Engineer: Which surface does this nanobody cover on its target, the mRNA-degrading toxin RelE from Synergistales?

Analyst: An N-terminal strand and the neighbouring helices. All structures and outcomes here are model predictions, so experiments might show otherwise.

Engineer: Both chains are numbered sequentially, without an antibody scheme.

Target: MSSWAVFLSPEVKKRLEKIPNPDRRRILTALDALSNGPSGDIKPLKGRSEWRLRIGGWRILLDVDEPDRKIRVSSIGSRGDVYK

Starting binder: QVQLVESGGGLVQTGGSLRLSCAASGRTALIGAMGWFRQAPGKEREFVSSIKWITGSTFYANSVKGRFTISRDNAKNTVYLQMNSLKAEDTAVYYCAADEIFYPGYSDESVYEYWGQGTQVTVSS

In silico complex, binder last:
């Protein structure tokens, strides 16, 4: 079984707590699915090491460490804000 | 900050049953998984069972499969461990643990951030 560690920074956790349902539930469901490996509407960012996961109007930046099977959620935001 | 309070431990004869409960309170919005670990005297703490909060997916140590069932009550933020066909080797302090969001090592105790104080289960022959 390929299991991946998914880590959230304290800042990301605080952001998620303030996102109301149903959006919070959609995001949490997508993040849970990452424990089986990078999946979903995901693509690499040009010129950066991060990947972007899209969930409706939300964008999530991921640092994917494939050798160690670790995914760090580095940012959550709306379409334009997440890249700031 | 999540507080976990276990209950339901006690003394039971071999072949008997017990149901453990663990109620979570405080900042519970981001709980990703809850589970049970146990520690017998002189032994290291070992994984028993866990449940992913969002999906309801359940996981069990091989030594308890078919005898133990984990479940949750969403309204009460409570997880249960139904323990049937108990054996002497099930004697231990059972600890409830909770993880905030999406740690994949659901059997790895190091990823659980919050822990209860434990409840004693004693199985006599």
């Amino acid at each position: 079984m390929s299991s991946w560690a998914v880590f959230l920074s304290p800042e990301v956790k605080k952001r998620l707590e303030k996102i109301p349902n149903p959006d919070r539930r959609r995001i949490l469901t997508a993040l849970d699915a990452l424990s089986n490996g990078p999946s979903g509407d995901i693509k690499p960012l040009k010129g950066r090491s991060e990947w972007r996961l899209r969930i409706g109007g939300w964008r999530i930046l991921l640092d994917v460490d494939e050798p160690d099977r670790k995914i760090r959620v580095s940012s959550i935001g709306s379409r334009g804000d997440v890249y700031k | 900050q999540v507080q976990l309070v276990e209950s339901g431990g006690g003394l039971v004869q071999t072949g008997g049953s017990l149901r453990l409960s663990c109620a979570a309170s405080g900042r519970t919005a981001l709980i990703g998984a809850m589970g049970w670990f146990r520690q017998a005297p002189g032994k290291e703490r070992e994984f028993v069972s866990s449940i992913k909060w969002i999906t309801g997916s359940t996981f069990y140590a091989n030594s308890v499969k078919g005898r133990f069932t984990i479940s949750r009550d969403n309204a009460k933020n409570t997880v249960y461990l139904q323990m049937n066909s108990l054996k002497a080797e099930d004697t231990a302090v059972y600890y409830c643990a909770a993880d905030e969001i999406f740690y994949p090592g659901y059997s790895d105790e190091s990823v659980y951030e919050y822990w209860g104080q434990g409840t004693q289960v004693t199985v006599s022959s």

The first candidate is E100I+D108G in CDR3, where contacts are unknown because the starting pose is uncertain. Is the binder improved?

Analyst: It appears not; predicted binding worsens. The pose stays uncertain, so contacts offer no explanation.

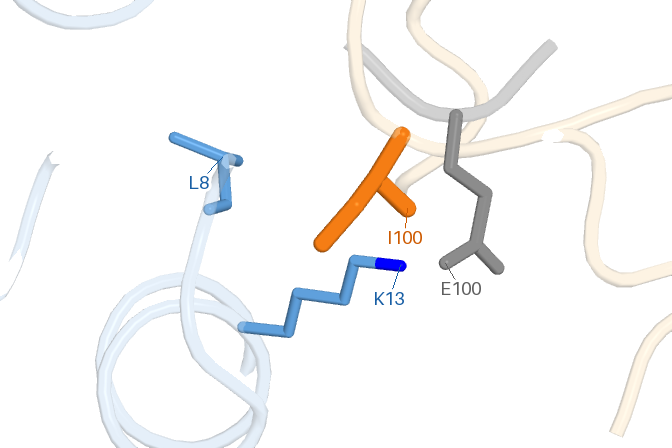
E100I near target L8 and K13, with old side chains gray, new ones orange and target residues blue. In every panel, a dashed line is a polar contact in that particular model; only those that persist from model to model count as bonds in the text.

Engineer: Does D99A+E109P, also in CDR3 and without known contacts, retain, exceed or fall short of the parent sequence's binding?

Analyst: It is predicted to exceed it and becomes the parent sequence. A pose emerges, though neither new residue steadily touches the target. Shedding two charges or stiffening the loop may help.

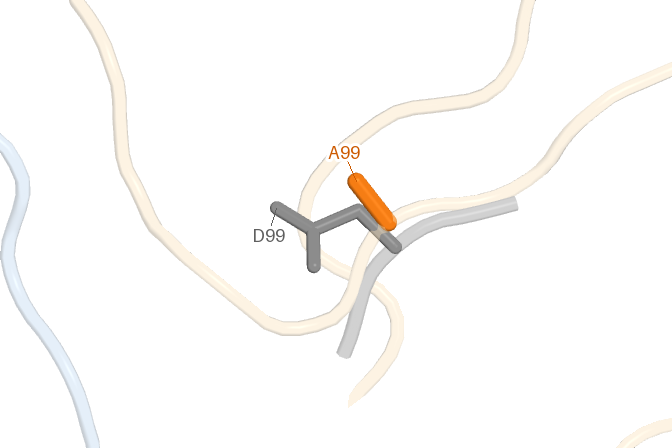
D99A, with no target residue close enough to draw.

Engineer: In CDR3, F102 hydrogen-bonds backbone to backbone with target V6 and contacts V6, L8, L28, L31 and D32. Binder Y103 rests on target W4 and A5. Does F102H+Y103L help or hurt?

Analyst: It hurts predicted binding. H102 keeps the hydrogen bond but lies against target F7, and L103 only grazes target V6 and F7. Polar histidine may suit the leucine patch poorly.

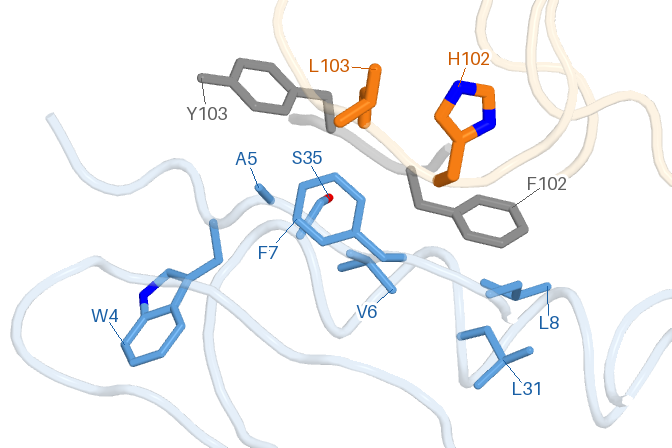
F102H+Y103L around target W4, A5, V6, F7 and L8.

Engineer: R27 in CDR1 forms a salt bridge with target E17, near the like-charged K13. Does R27K+F102M improve the binder?

Analyst: Apparently not; modelled binding worsens. K27 has no steady contact, and M102 touches target V6 and L8 without the backbone bond. Either loss could matter.

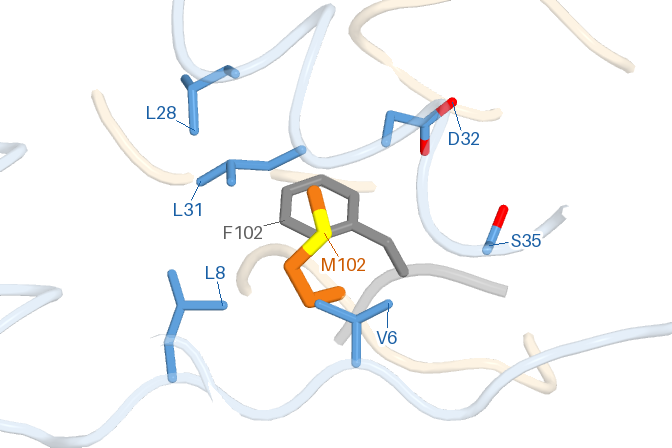
F102M beside target V6, L8, L28 and L31.

Engineer: How does F102G+Y103F compare, replacing the rings on target V6 and A5?

Analyst: It roughly retains predicted binding, so the parent sequence stays. G102 keeps the backbone bond, and F103 brushes target S35. Binder L30 and I101 now reach target L28, perhaps compensating for the missing ring.

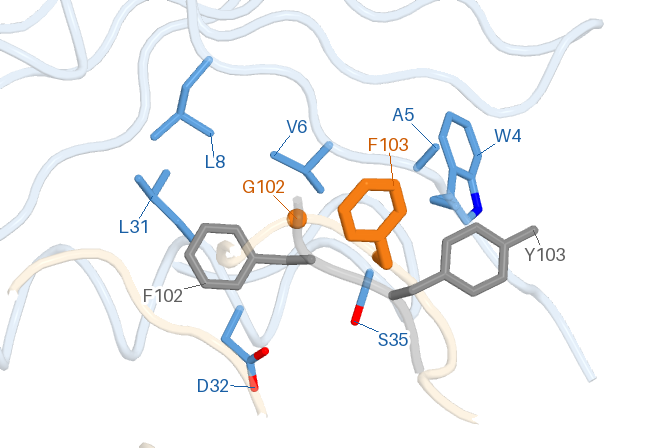
F102G+Y103F near target W4, A5, V6 and S35.

Engineer: Binder E100 forms a salt bridge with target K13, while V111 has no steady contact. Does E100I+V111Q help or hurt?

Analyst: It helps greatly in the prediction, and both replacements carry forward. I100 merely grazes target K13, Q111 makes no steady contact, and binder Y103 leaves target W4. Contacts don't explain the gain. E100I fared worse alongside D108G, so context seems to matter.

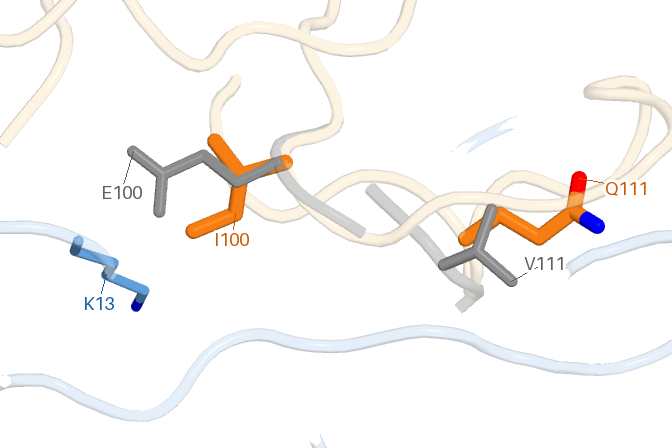
E100I+V111Q, shown with target K13.

Engineer: Binder Y103 now rests on target A5, and P104 on target S3 and S35. Is Y103F+P104A an improvement?

Analyst: It appears not; predicted binding worsens sharply. F103 keeps target A5, but A104 touches only S3. Proline may brace the loop, though the lost tyrosine hydroxyl could also count.

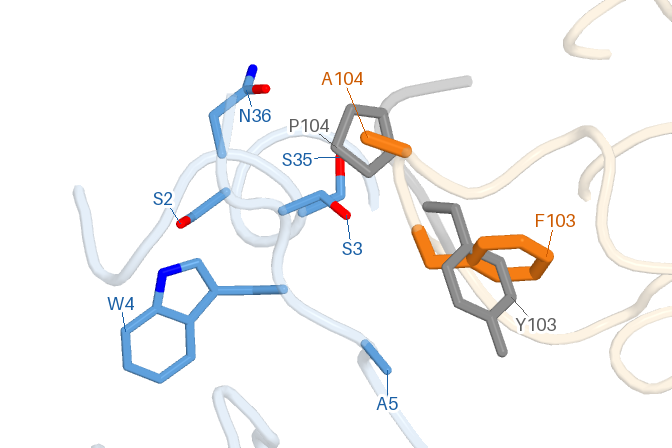
Y103F+P104A near target S3, A5 and S35.

Engineer: T55 in CDR2 grazes target D32, and binder F102 sits against target V6, L28, L31 and D32. Where does T55N+F102Y stand against the parent sequence?

Analyst: Far short in predicted binding. N55 still grazes target D32. Y102 touches V6 and D32 but loses the leucines and the backbone bond, suggesting its hydroxyl fits poorly there.

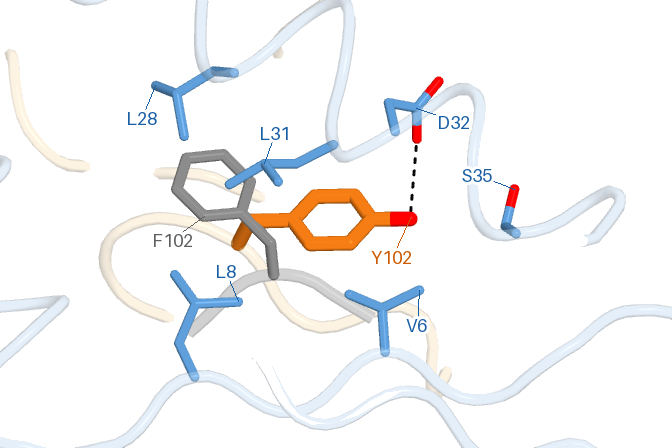
F102Y near target V6, L31 and D32, with the old binder laid onto the new pose.

Engineer: A29 in CDR1 lightly touches target E17, R24 and L28. Does A29Q+F102V, which also replaces the ring on target V6, help or hurt?

Analyst: It hurts badly in the model, leaving no reliable pose. Valine's branching might distort the loop, but glutamine's share is unknown.

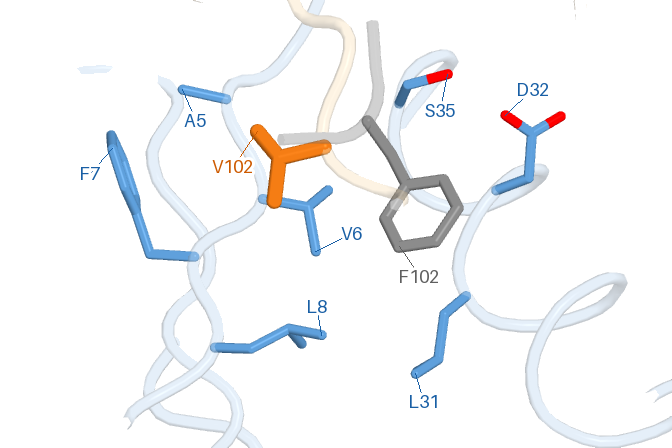
F102V near target V6, L8 and L31.

Engineer: A29Y+G32A changes that lightly touching alanine and a CDR1 glycine without steady contacts. Is the binder improved?

Analyst: It appears so: predicted binding rises, making this the parent sequence. Y29 hydrogen-bonds to the backbone of target K13 and lies against L16, E17 and R24. Binder R27 loses its salt bridge, and binder L30 leaves target L16 and E17. The tyrosine plausibly fills space that alanine left open, though binder A32, still without steady contact, might help shape the loop.

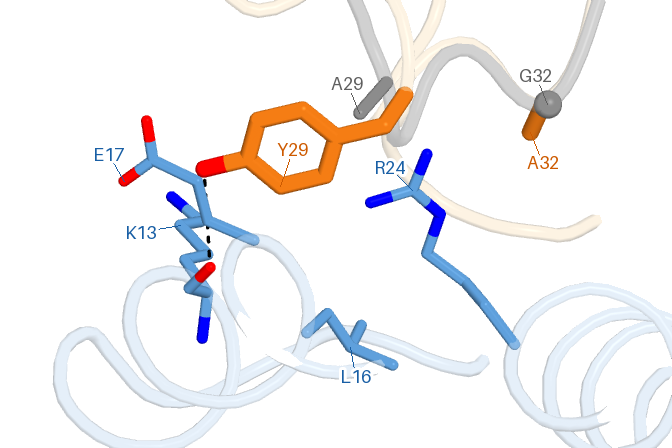
A29Y+G32A with target K13, L16, E17 and R24.

Engineer: Binder L30 leans on target K13, and P104 on target S3 and S35. Does L30D+P104M retain, exceed or fall short of the parent's binding?

Analyst: It is predicted to fall far short, with no dependable pose. Aspartate offers little nonpolar surface and methionine lacks proline's rigidity; either could be responsible.

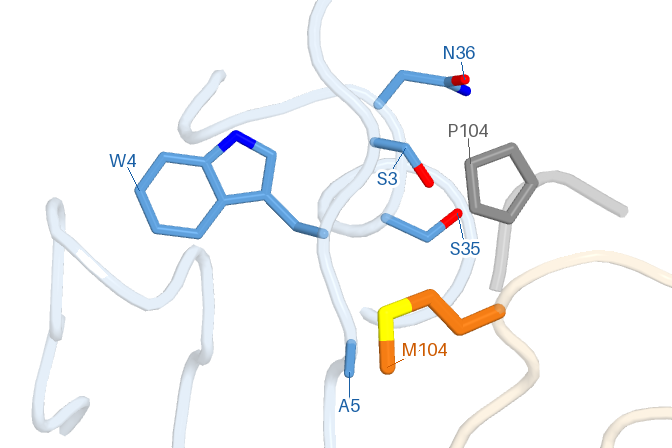
P104M near target S3 and S35, with the variant laid onto the earlier pose.

Engineer: Binder I101 covers target A5 and F7, and Y103 also meets A5. Does I101Y+Y103Q help or hurt?

Analyst: It hurts predicted binding greatly. Y101 keeps only target F7, while Q103 skims W4, A5, D32 and S35. Binder F102 gains target L8, but Y29 loses target R24. Looser coverage of the strand may be the cost.

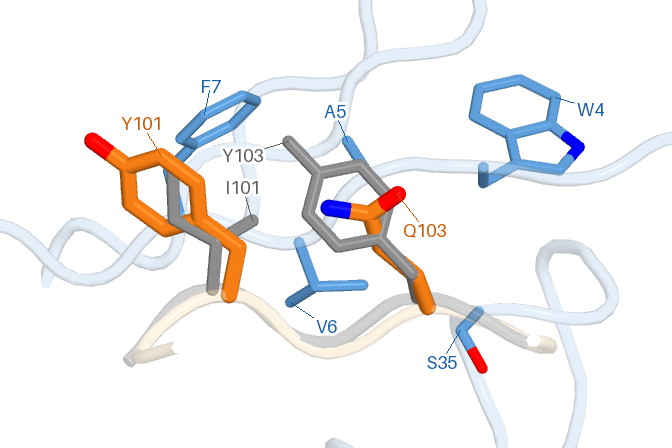
I101Y+Y103Q along target W4, A5, F7 and S35.

Engineer: Binder Y29 bonds to target K13, and F102 touches target V6, L31 and D32. Does Y29P+F102A improve things?

Analyst: Apparently not; modelled binding drops steeply and the pose becomes uncertain. Removing both rings probably weakens two anchors at once.

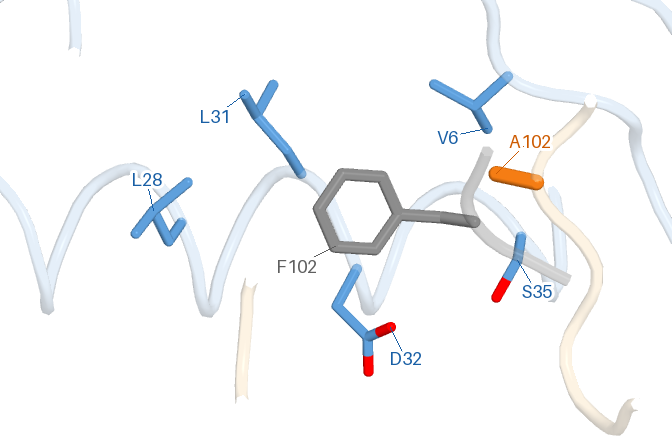
F102A near target V6, L31 and D32.

Engineer: K52 in CDR2 forms a salt bridge with target D32. How does K52N+P104K compare, also replacing the proline on target S3 and S35?

Analyst: It falls far short in predicted binding, without a settled pose. Asparagine cannot form a salt bridge, and lysine may loosen CDR3.

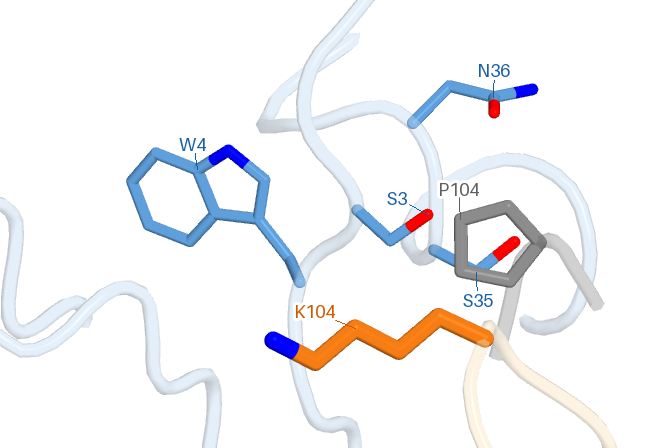
P104K near target S3, W4 and S35.

Engineer: I54 in CDR2 rests on target L28 and T29. Does K52N+I54D, again replacing the partner of target D32, help or hurt?

Analyst: It hurts severely in the prediction, and no trustworthy pose remains. Swapping a positive charge for a nearby negative one may repel target D32, and aspartate suits L28 poorly.

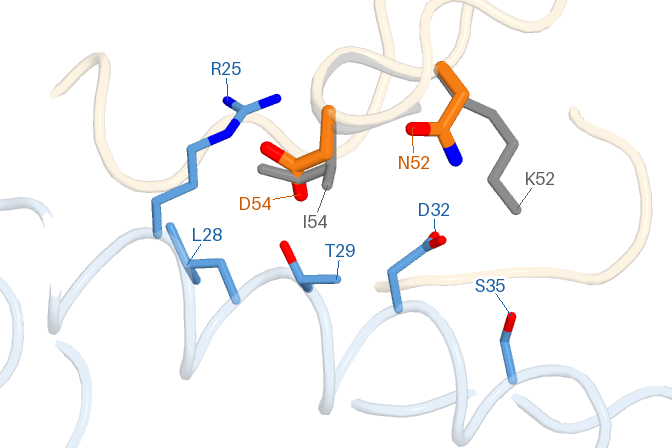
K52N+I54D near target L28, T29 and D32, with the variant laid onto the earlier pose.

Engineer: Binder I100 grazes target K13, while F102 holds target V6, L31 and D32. Is I100L+F102V an improvement?

Analyst: It appears not; predicted binding is much worse and the pose uncertain. Both candidates with F102V behave this way, which casts suspicion on valine without isolating it.

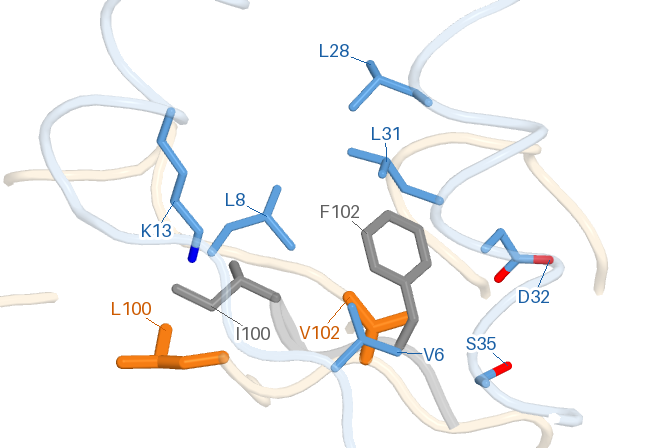
I100L+F102V near target V6, K13 and L31.

Engineer: And where does L30W+F102K stand, replacing the leucine on target K13 and the ring on target V6?

Analyst: Far short in modelled binding, with no clear pose. Lysine would bring charge into a largely nonpolar patch, and tryptophan may crowd CDR1.

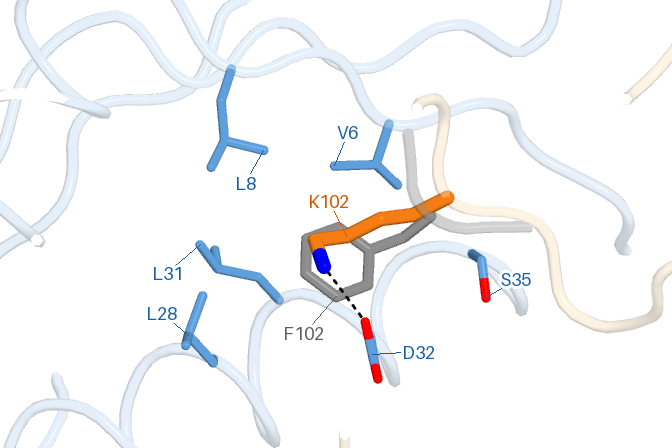
F102K near target V6, L8, L31 and D32.

Engineer: Which design is best overall?

Analyst: The one carrying A29Y+G32A+D99A+E100I+E109P+V111Q. Its predicted binding far exceeds the start's, with a confidently modelled interface.

Final binder: QVQLVESGGGLVQTGGSLRLSCAASGRTYLIAAMGWFRQAPGKEREFVSSIKWITGSTFYANSVKGRFTISRDNAKNTVYLQMNSLKAEDTAVYYCAAAIIFYPGYSDPSQYEYWGQGTQVTVSS

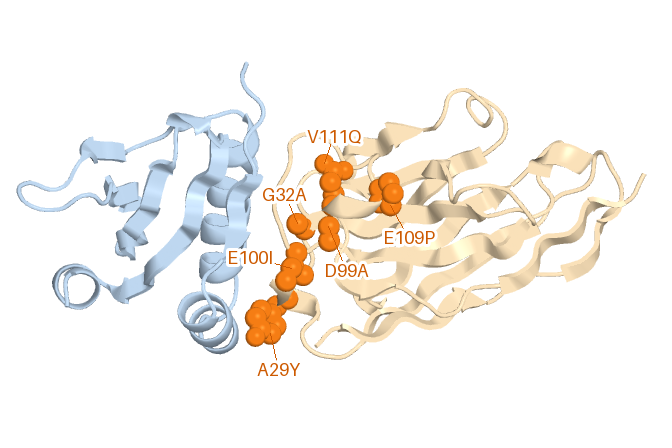
The final complex, target pale blue and binder pale orange, with side chains that differ from the start as orange spheres.

Engineer: What does this target want from a binder?

Analyst: The predictions favor a CDR3 that pairs backbones with target V6. Binder I101 and Y103 supply nonpolar cover for target A5 and F7, F102 meets target V6, L31 and D32, and a rigid P104 sits by target S3 and S35. Along the helices, they favor tyrosine at binder position 29 bonding to target K13, leucine at 30 beside it, a positive residue at 52 facing target D32, and a hydrophobic one at 54 on target L28.

They argue against polar or branched replacements for binder F102, although glycine is tolerated in one earlier pairing, and against losing P104 or putting acids at binder positions 30 and 54. Not every salt bridge needs keeping, since those to target K13 and E17 disappear as predicted binding improves. Because all replacements come in pairs, each single-position preference remains an inference.